Interviewer: A phenylalanine sits in a loop of our target, a TfoX family protein from Hyphomicrobiales, and a nanobody is modelled against it.

The target, possibly a single domain, reads: MDDGTIELLREFCEPLGPVAFKRMFGGWGLMAEGRMFALVAGDVLHFKVDDESAGFYEARGLERFAYTTKGGRRTVMSYARAPEEVFDDPDAFAERAQAAIAAARRTALAAAEPRRRARRPAFPVE

The starting nanobody reads: QVQLQESGGGLVQPGGSLRLSCAASGTDFSRHIMGWYRQAPGKERELVASILSDVLTSYAESVEGRFTISRDNVKNTLYLQMNSLKPEDTAMYYCRDIDTNSWGQGTQVTVSS

Structure prediction before any mutation:
């Protein structure tokens, strides 16, 4: 992805609050709240997705980033190709980026939950 | 809950090698971007290496060619092979799940001059 497009993305990120652009994987990782919400790899912008947000991308046939391990196992990452309109419409970009930041936030919340959920139910029905 | 546990640090002479491991549990490890960070006394924590896939890795300039990051998605373990160690590599090394901002407690690497 050329430098002009990266500078456009920096401008589009300004309304989102603090966003860090980190050089990674020959491209860029976009970080908010200490978590990656977007990835530029192979010159393609991807946004973080979770189960709640995946439907938008699935409905549009936007592929998730995937790789194959040396053992031949295919692994699908939690990042989906951005729709093309985000490059021409800052409101479209902001909407997708905010959804990605929310997806990263939900993923981190689930990862931080202690296994203390083994408390008894409120009703003794077992 | 995500838990990351580093191991494999220790004391080594300059030019020596160490292999760090990070055992992950409670996370969707294979789907997440992982990294190794280090913090030397009096310095900020810095990214040393990161991995998305077997062929998509990146390294700090100071360690490129000497350090290799890898992952085993069956064992849910992240590795850092450190060769040609120098005194300036002395630091606490941390494993991080970059997707969730989850950190291990660290393992000390000391390279005696």
């Amino acid at each position: 992805m050329d430098d002009g497009t990266i500078e456009l993305l920096r401008e589009f990120c300004e309304p989102l609050g603090p966003v860090a652009f980190k050089r990674m994987f020959g491209g860029w990782g976009l970080m908010a709240e200490g978590r990656m919400f977007a990835l530029v790899a192979g010159d393609v912008l991807h946004f973080k997705v979770d189960d709640e947000s995946a439907g938008f991308y699935e409905a549009r046939g936007l592929e998730r980033f995937a790789y194959t391990t040396k053992g031949g196992r295919r692994t699908v990452m939690s990042y989906a190709r951005a729709p093309e309109e985000v490059f021409d419409d800052p409101d479209a970009f902001a909407e997708r980026a905010q959804a990605a930041i929310a997806a990263a936030r939900r993923t981190a919340l689930a990862a931080a939950e202690p296994r203390r959920r083994a408390r008894r139910p409120a009703f003794p029905v077992e | 809950q995500v838990q990351l546990q580093e191991s494999g640090g220790g004391l080594v002479q300059p030019g020596g090698s160490l292999r760090l491991s990070c055992a992950a549990s409670g996370t969707d490890f294979s789907r997440h971007i992982m990294g190794w960070y280090r913090q030397a006394p009096g310095k900020e924590r810095e990214l040393v290496a990161s991995i998305l896939s077997d062929v998509l890795t990146s390294y700090a300039e100071s360690v490129e060619g000497r350090f290799t990051i890898s992952r085993d998605n069956v064992k849910n373990t992240l590795y850092l092979q450190m060769n040609s160690l120098k005194p300036e590599d002395t630091a606490m090394y941390y494993c991080r799940d970059i997707d969730t901002n989850s950190w291990g407690q660290g393992t000390q690497v000391t390279v005696s001059s």

Where is that ring?

Designer: It is the target's Phe25, surrounded by nanobody Ile33, Ser50, Leu52, Leu56 and Ser58, numbering sequentially along each chain. Every structure and binding effect here is computed, not measured. Changed residues belong to the nanobody, and their partners to the target. Each step builds on the baseline, the best design so far, which stays unless I say otherwise.

Interviewer: Take S50T+I51F+R96N. In CDR2, Ser50 touches Phe25 and Ile51 grazes it; in CDR3, Arg96 hydrogen-bonds to Gly34's backbone. Is that a predicted help, a hindrance, or neither?

Designer: A large hindrance. Thr50 and Phe51 meet Phe25 much as before, but Asn96 has no stable partner. Asparagine is probably too short to reach Gly34.

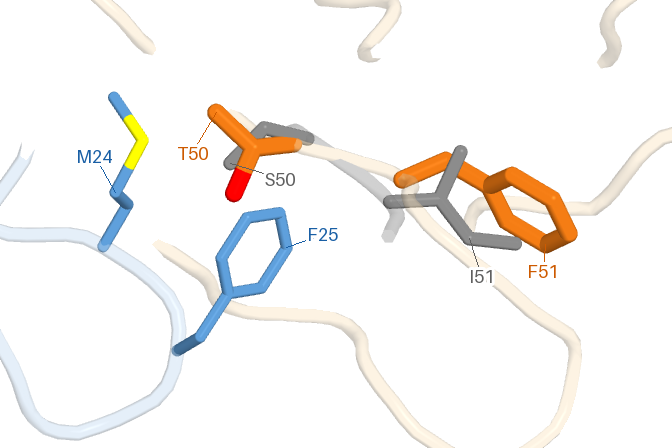
S50T+I51F near target Met24 and Phe25, with old side chains gray, new ones orange and target residues blue. Each close-up shows one of several predicted models, with close polar atoms joined by dashes; the text follows the consensus of the predictions, so the two can differ.

Interviewer: In CDR1, Ser30's backbone bonds to Tyr67. Ser53 touches that tyrosine, and Ser58 lies against Met24 and Phe25, bonding to Phe25's backbone. Tell me if S30Y+S53F+S58W compromises predicted binding.

Designer: No, it is about level. The pose shifts: Tyr30 meets Arg73 and Thr75, Phe53 spreads from Phe65 to Met77, and Trp58 meets Arg23 and Met24. Added surface may merely offset the lost hydrogen bonds.

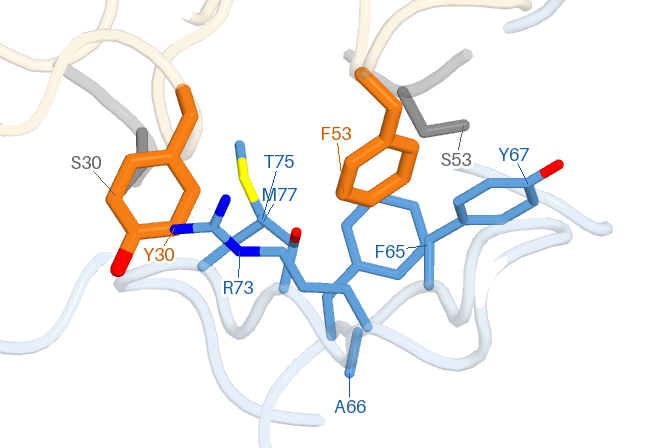
S30Y+S53F near target Phe65, Tyr67, Arg73, Thr75 and Met77.

Interviewer: S30I+R31I+T100F changes Ser30 at Tyr67, Arg31 near the like-charged Arg64, and Thr100 against helical Ala108 and Ala111. Does it tend to improve or spoil modelled binding?

Designer: It spoils it badly, and no reliable complex emerges. Phenylalanine might crowd the helix, but there are no contacts to judge by.

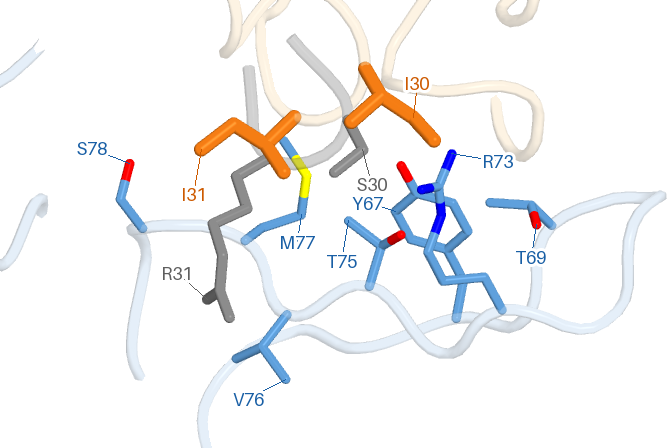
S30I+R31I near target Tyr67, Thr75 and Met77.

Interviewer: Asp99 forms a salt bridge with Lys48 and bonds to Tyr79. Your verdict on S30L+I51L+D99N, which also changes the serine at Tyr67 and the isoleucine skimming Phe25?

Designer: A major predicted hindrance, with the nanobody's placement uncertain. Asparagine lacks the charge for a salt bridge, though either leucine could share the blame.

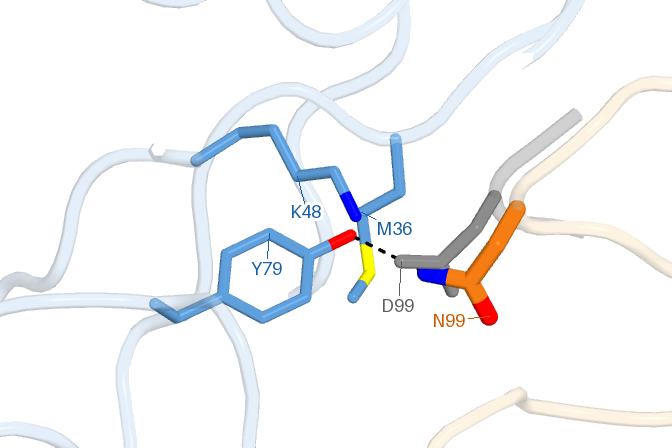
D99N near target Met36, Lys48 and Tyr79.

Interviewer: Ser50 touches Phe25, Leu56 touches Phe25 and Phe65, and Thr57 just brushes Phe25. Does S50T+L56H+T57I compromise binding?

Designer: Yes, severely in the prediction, which finds no convincing pose. Histidine may be too polar for that aromatic patch.

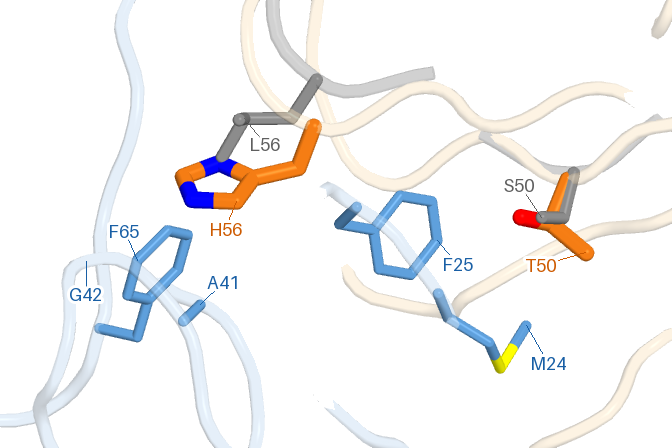
S50T+L56H laid onto the earlier pose, near target Phe25 and Phe65.

Interviewer: R31A+L56M+N101A replaces the arginine near Arg64, the leucine on both phenylalanines, and Asn101 against Gly34. Does predicted binding improve or suffer?

Designer: It improves, and this becomes the baseline. Ala31 lightly brushes Thr75 through Met77, Met56 keeps Phe25, and Ala101 meets Arg35. Removing repulsion between the arginines is a plausible reason, though no change is isolated.

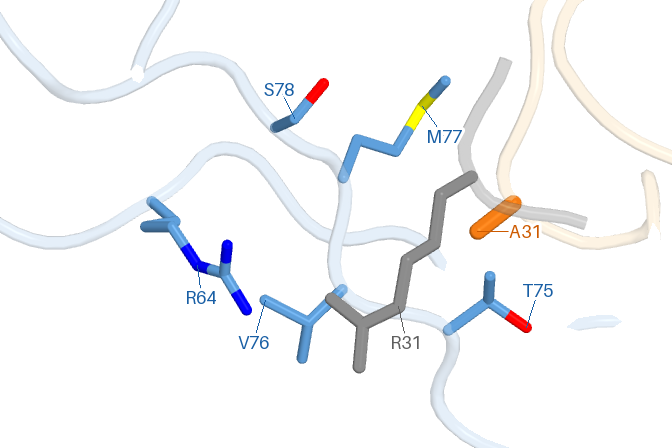
R31A near target Arg64, Thr75, Val76 and Met77.

Interviewer: In this baseline, Ser30's backbone still bonds to Tyr67, and Asp99 to Tyr79. Is S30R+D99R a help, a hindrance, or neither?

Designer: A serious predicted hindrance, leaving no dependable pose. Arg99 would bring positive charge toward Lys48, which likely repels it.

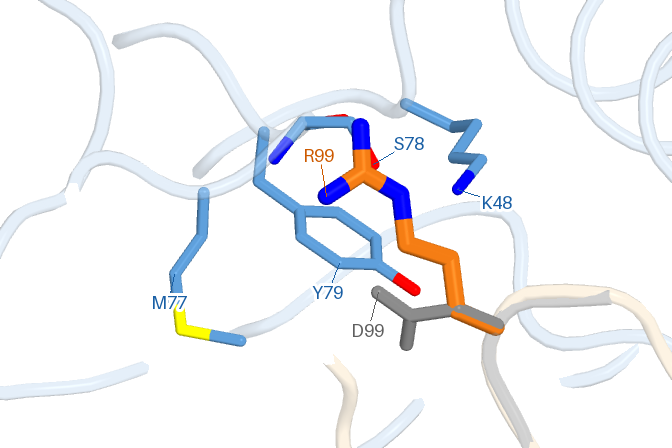
D99R laid onto the earlier pose, near target Lys48 and Tyr79.

Interviewer: Ser58 rests against Phe25, and Asp99 bonds to Tyr79. Tell me if S58A+D99N compromises modelled binding.

Designer: Yes, heavily. Ala58 touches Met24 and Phe25, but Asn99 only skims Tyr79 and its surroundings, and nanobody Asp54 loses Lys70. The missing Tyr79 bond may matter.

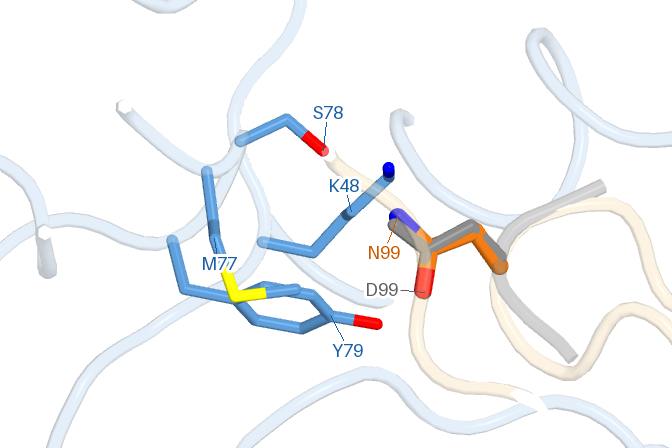
D99N near target Lys48, Ser78 and Tyr79.

Interviewer: Ser50 and Ser58 touch Phe25, while Asp54 touches Thr69 and bonds to Lys70's backbone. Does S50E+D54L+S58Y improve or spoil the prediction?

Designer: It spoils it greatly. Glu50 meets Met24 and Phe25, Leu54 keeps only Thr69, Tyr58 hardly engages, and nanobody Asp99 loses its Tyr79 bond. Placing a charge against nonpolar side chains is probably costly.

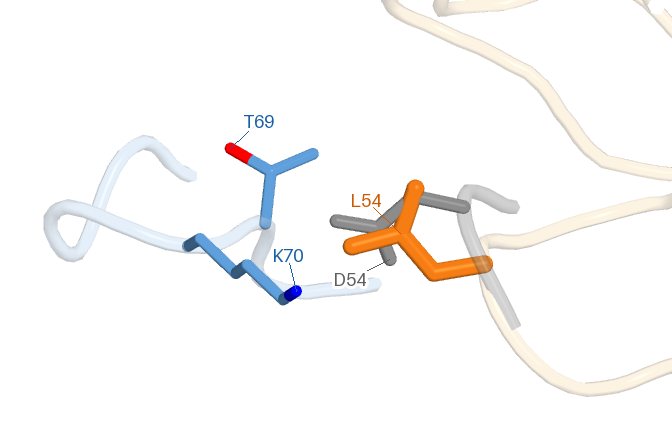
D54L near target Thr69 and Lys70.

Interviewer: And your verdict on S58R+D99K, again replacing the serine on Phe25 and the aspartate bonded to Tyr79?

Designer: A large predicted hindrance, without a trustworthy complex. Like arginine, lysine at 99 would presumably be repelled by Lys48.

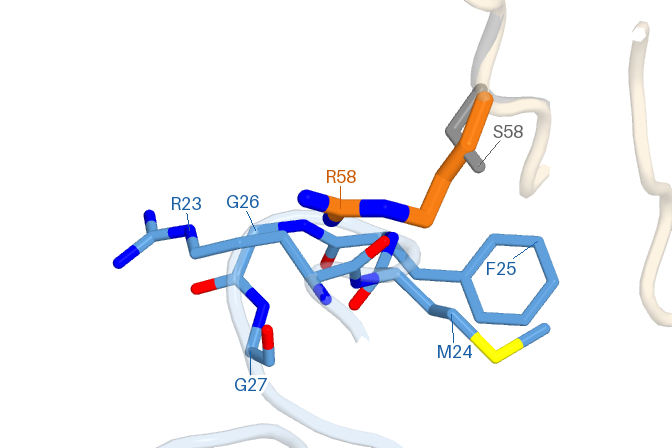
S58R laid onto the earlier pose, near target Arg23, Met24 and Phe25.

Interviewer: D54P+A101N replaces the aspartate at Thr69 and Lys70, and the alanine at Arg35. Does it compromise binding?

Designer: It doesn't; predicted binding strengthens, giving a new baseline. Pro54 lies against Tyr67, and the restored Asn101 returns to Gly34. Nanobody Ser30 loses its Tyr67 bond, but Ala31 now touches Met77 and pairs backbone to backbone with Ser78. Proline may stiffen CDR2 in a shape that favors this seating.

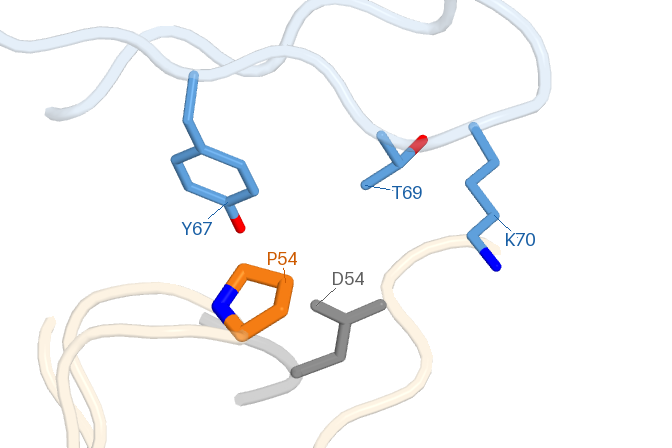
D54P near target Tyr67, Thr69 and Lys70.

Interviewer: Now Ser58 bonds to Phe25's backbone and Asn101 touches Gly34. Does S58V+N101Q tend to improve or spoil modelled binding?

Designer: It spoils it considerably. Val58 touches Met24 and Phe25 but has no hydroxyl for the bond. Gln101 bonds to Gly34's backbone while nanobody Arg96 stops doing so, suggesting the longer amide displaces it.

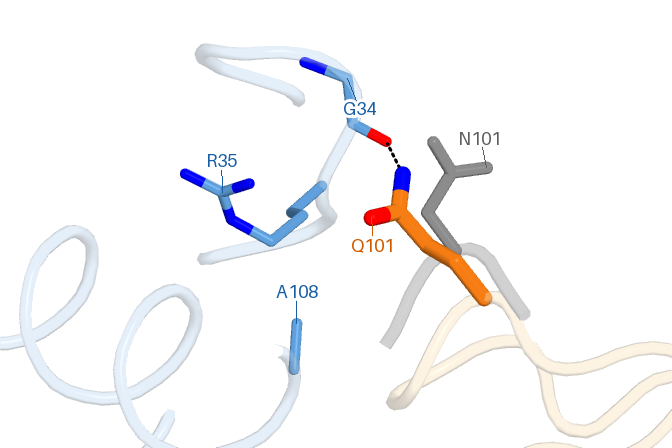
N101Q near target Gly34 and Arg35.

Interviewer: S58T+D99S changes that same serine, plus Asp99, currently salt-bridged to Lys48 and bonded to Ser78 and Tyr79. Help, hindrance, or neither?

Designer: A predicted help, and it becomes the baseline. Thr58 keeps the Phe25 bond and adds Met24 contact, plausibly through its extra methyl. Ser99 keeps the Tyr79 bond, so the salt bridge appears dispensable here.

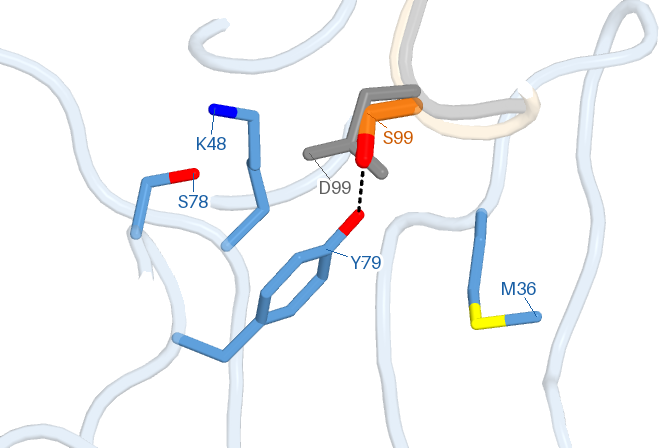
D99S near target Lys48, Ser78 and Tyr79.

Interviewer: Ala31 sits at Met77 and Ser78, Met56 now touches Ala41 and Phe65, and Thr58 holds Met24 and Phe25. Tell me if A31I+M56S+T58S compromises predicted binding.

Designer: Yes, sharply. Ile31 loses the Ser78 bonds, Ser56 only grazes Phe25, and Ser58 touches that ring without bonding. Isoleucine may be too bulky for close backbone pairing, and serine too small to replace methionine.

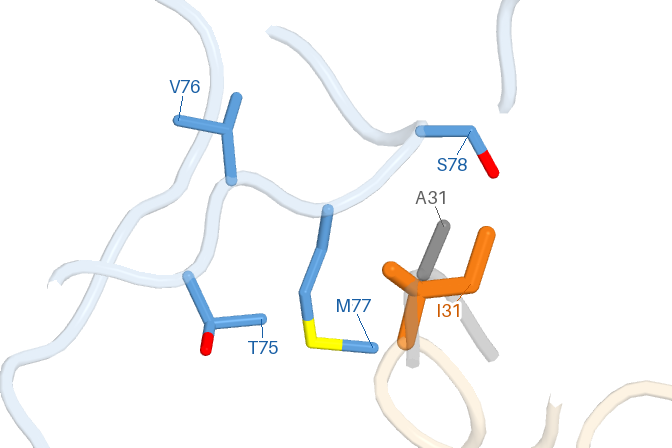
A31I near target Val76, Met77 and Ser78.

Interviewer: Ile98 contacts Met31 and Met36 and pairs with Met36's backbone; Asn101 touches Gly34. Does I98V+N101M improve or spoil things?

Designer: Predicted binding falls steeply. Val98 makes no lasting contact, and although Met101 touches Gly34 and Arg35, nanobody Arg96 again loses its bond. Valine may underfill the site, while a longer residue at 101 may disturb Arg96.

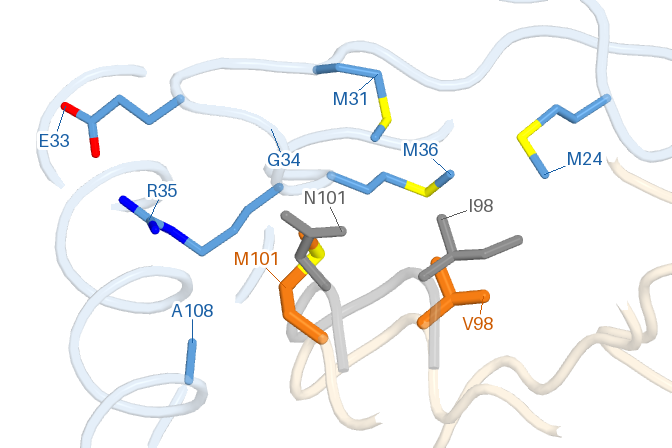
I98V+N101M near target Met31, Gly34, Arg35 and Met36.

Interviewer: What's your verdict on T58D+I98F, replacing the threonine at Met24 and Phe25 and the isoleucine on Met31 and Met36?

Designer: A predicted hindrance, though a milder one. Both hydrogen bonds to the target's backbone survive, and Phe98 also reaches Lys22 and Met24, while nanobody Met56 loses Ala41. The contacts explain little; partly burying Asp58's charge could be the cost.

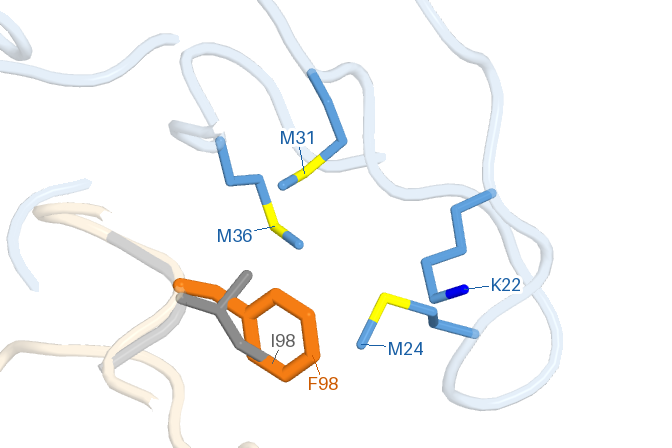
I98F near target Lys22, Met24, Met31 and Met36.

Interviewer: Ala31 pairs with Ser78, Ile33 nestles among Phe25, Met36, Leu39 and Tyr79, and Met56 touches Ala41 and Phe65. Does A31N+I33Y+M56F compromise modelled binding?

Designer: Yes, drastically, and no credible pose remains. All these residues grow, so crowding is a reasonable guess.

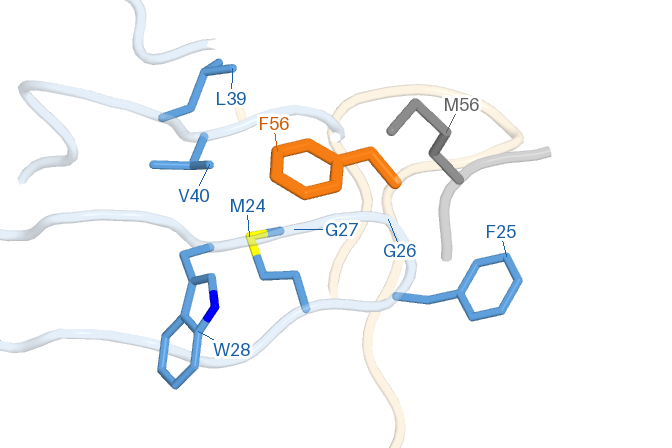
M56F near target Met24, Phe25 and Leu39.

Interviewer: Ser30 now only brushes Thr75 and Met77, and Arg96 bonds to Gly34. Does S30R+R96Y improve or spoil predicted binding?

Designer: It spoils it badly. Arg30's backbone bonds to Tyr67, but its charge approaches Arg73, and Tyr96 scarcely reaches Gly34. Nanobody Ala31 also loses its backbone pairing with Ser78. Repulsion and lost bonds probably combine.

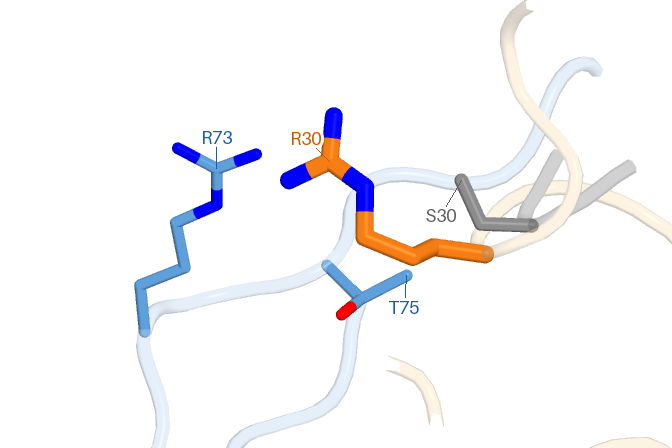
S30R near target Arg73 and Thr75.

Interviewer: Pro54 rests on Tyr67, and Thr58 touches Met24 and bonds to Phe25. Is P54T+T58V a help, a hindrance, or neither?

Designer: A large predicted hindrance, with no settled placement. Valine has threonine's shape without its hydroxyl, and losing proline may loosen the loop; either could contribute.

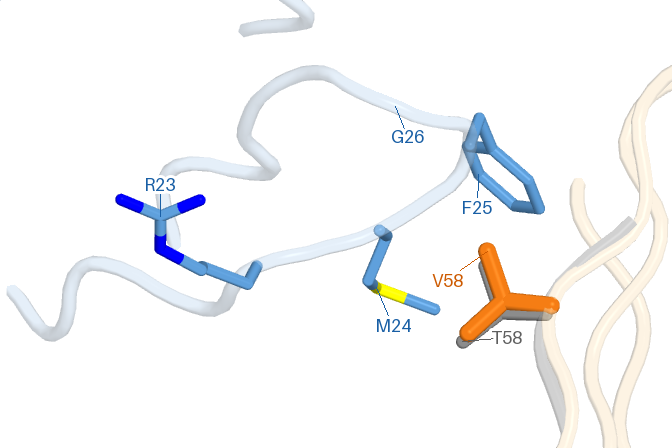
T58V laid onto the earlier pose, near target Met24 and Phe25.

Interviewer: Which design comes out best overall?

Designer: The one carrying R31A+D54P+L56M+S58T+D99S, with position 101 back at asparagine. It is predicted to bind far better than the start, with a confidently modelled interface.

Its sequence is: QVQLQESGGGLVQPGGSLRLSCAASGTDFSAHIMGWYRQAPGKERELVASILSPVMTTYAESVEGRFTISRDNVKNTLYLQMNSLKPEDTAMYYCRDISTNSWGQGTQVTVSS

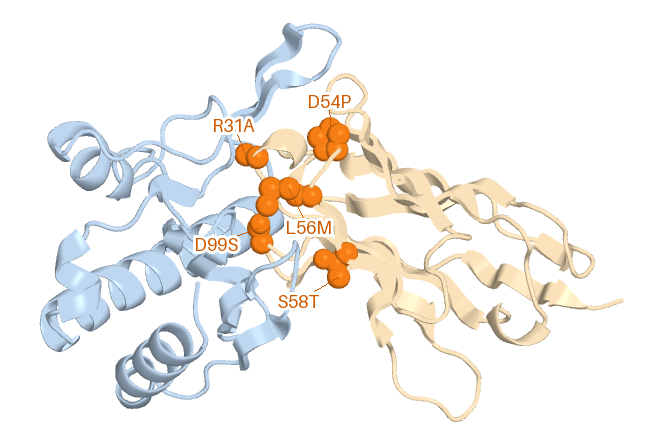
The final complex, target pale blue and nanobody pale orange, with side chains that differ from the start as orange spheres.

Interviewer: So what does this target want from a binder?

Designer: The predictions favor a hydrophobic core with hydrogen bonds around it. Nanobody Ile33 and Leu52 cover target Phe25 and Leu39, Met56 meets Ala41 and Phe65, Pro54 rests on Tyr67, and Ile98 fits against Met31 and Met36.

Around that core, they favor alanine at 31, letting its backbone pair with target Ser78; threonine at 58, bonding to Phe25's backbone; arginine at 96, reaching Gly34; and serine at 99, bonding to Tyr79.

They disfavor positive charge facing target Lys48, Arg64 or Arg73, charged residues beside Phe25, bulk at 31 or 33, and long side chains at 101. Since changes always come in groups, each of these preferences is an inference.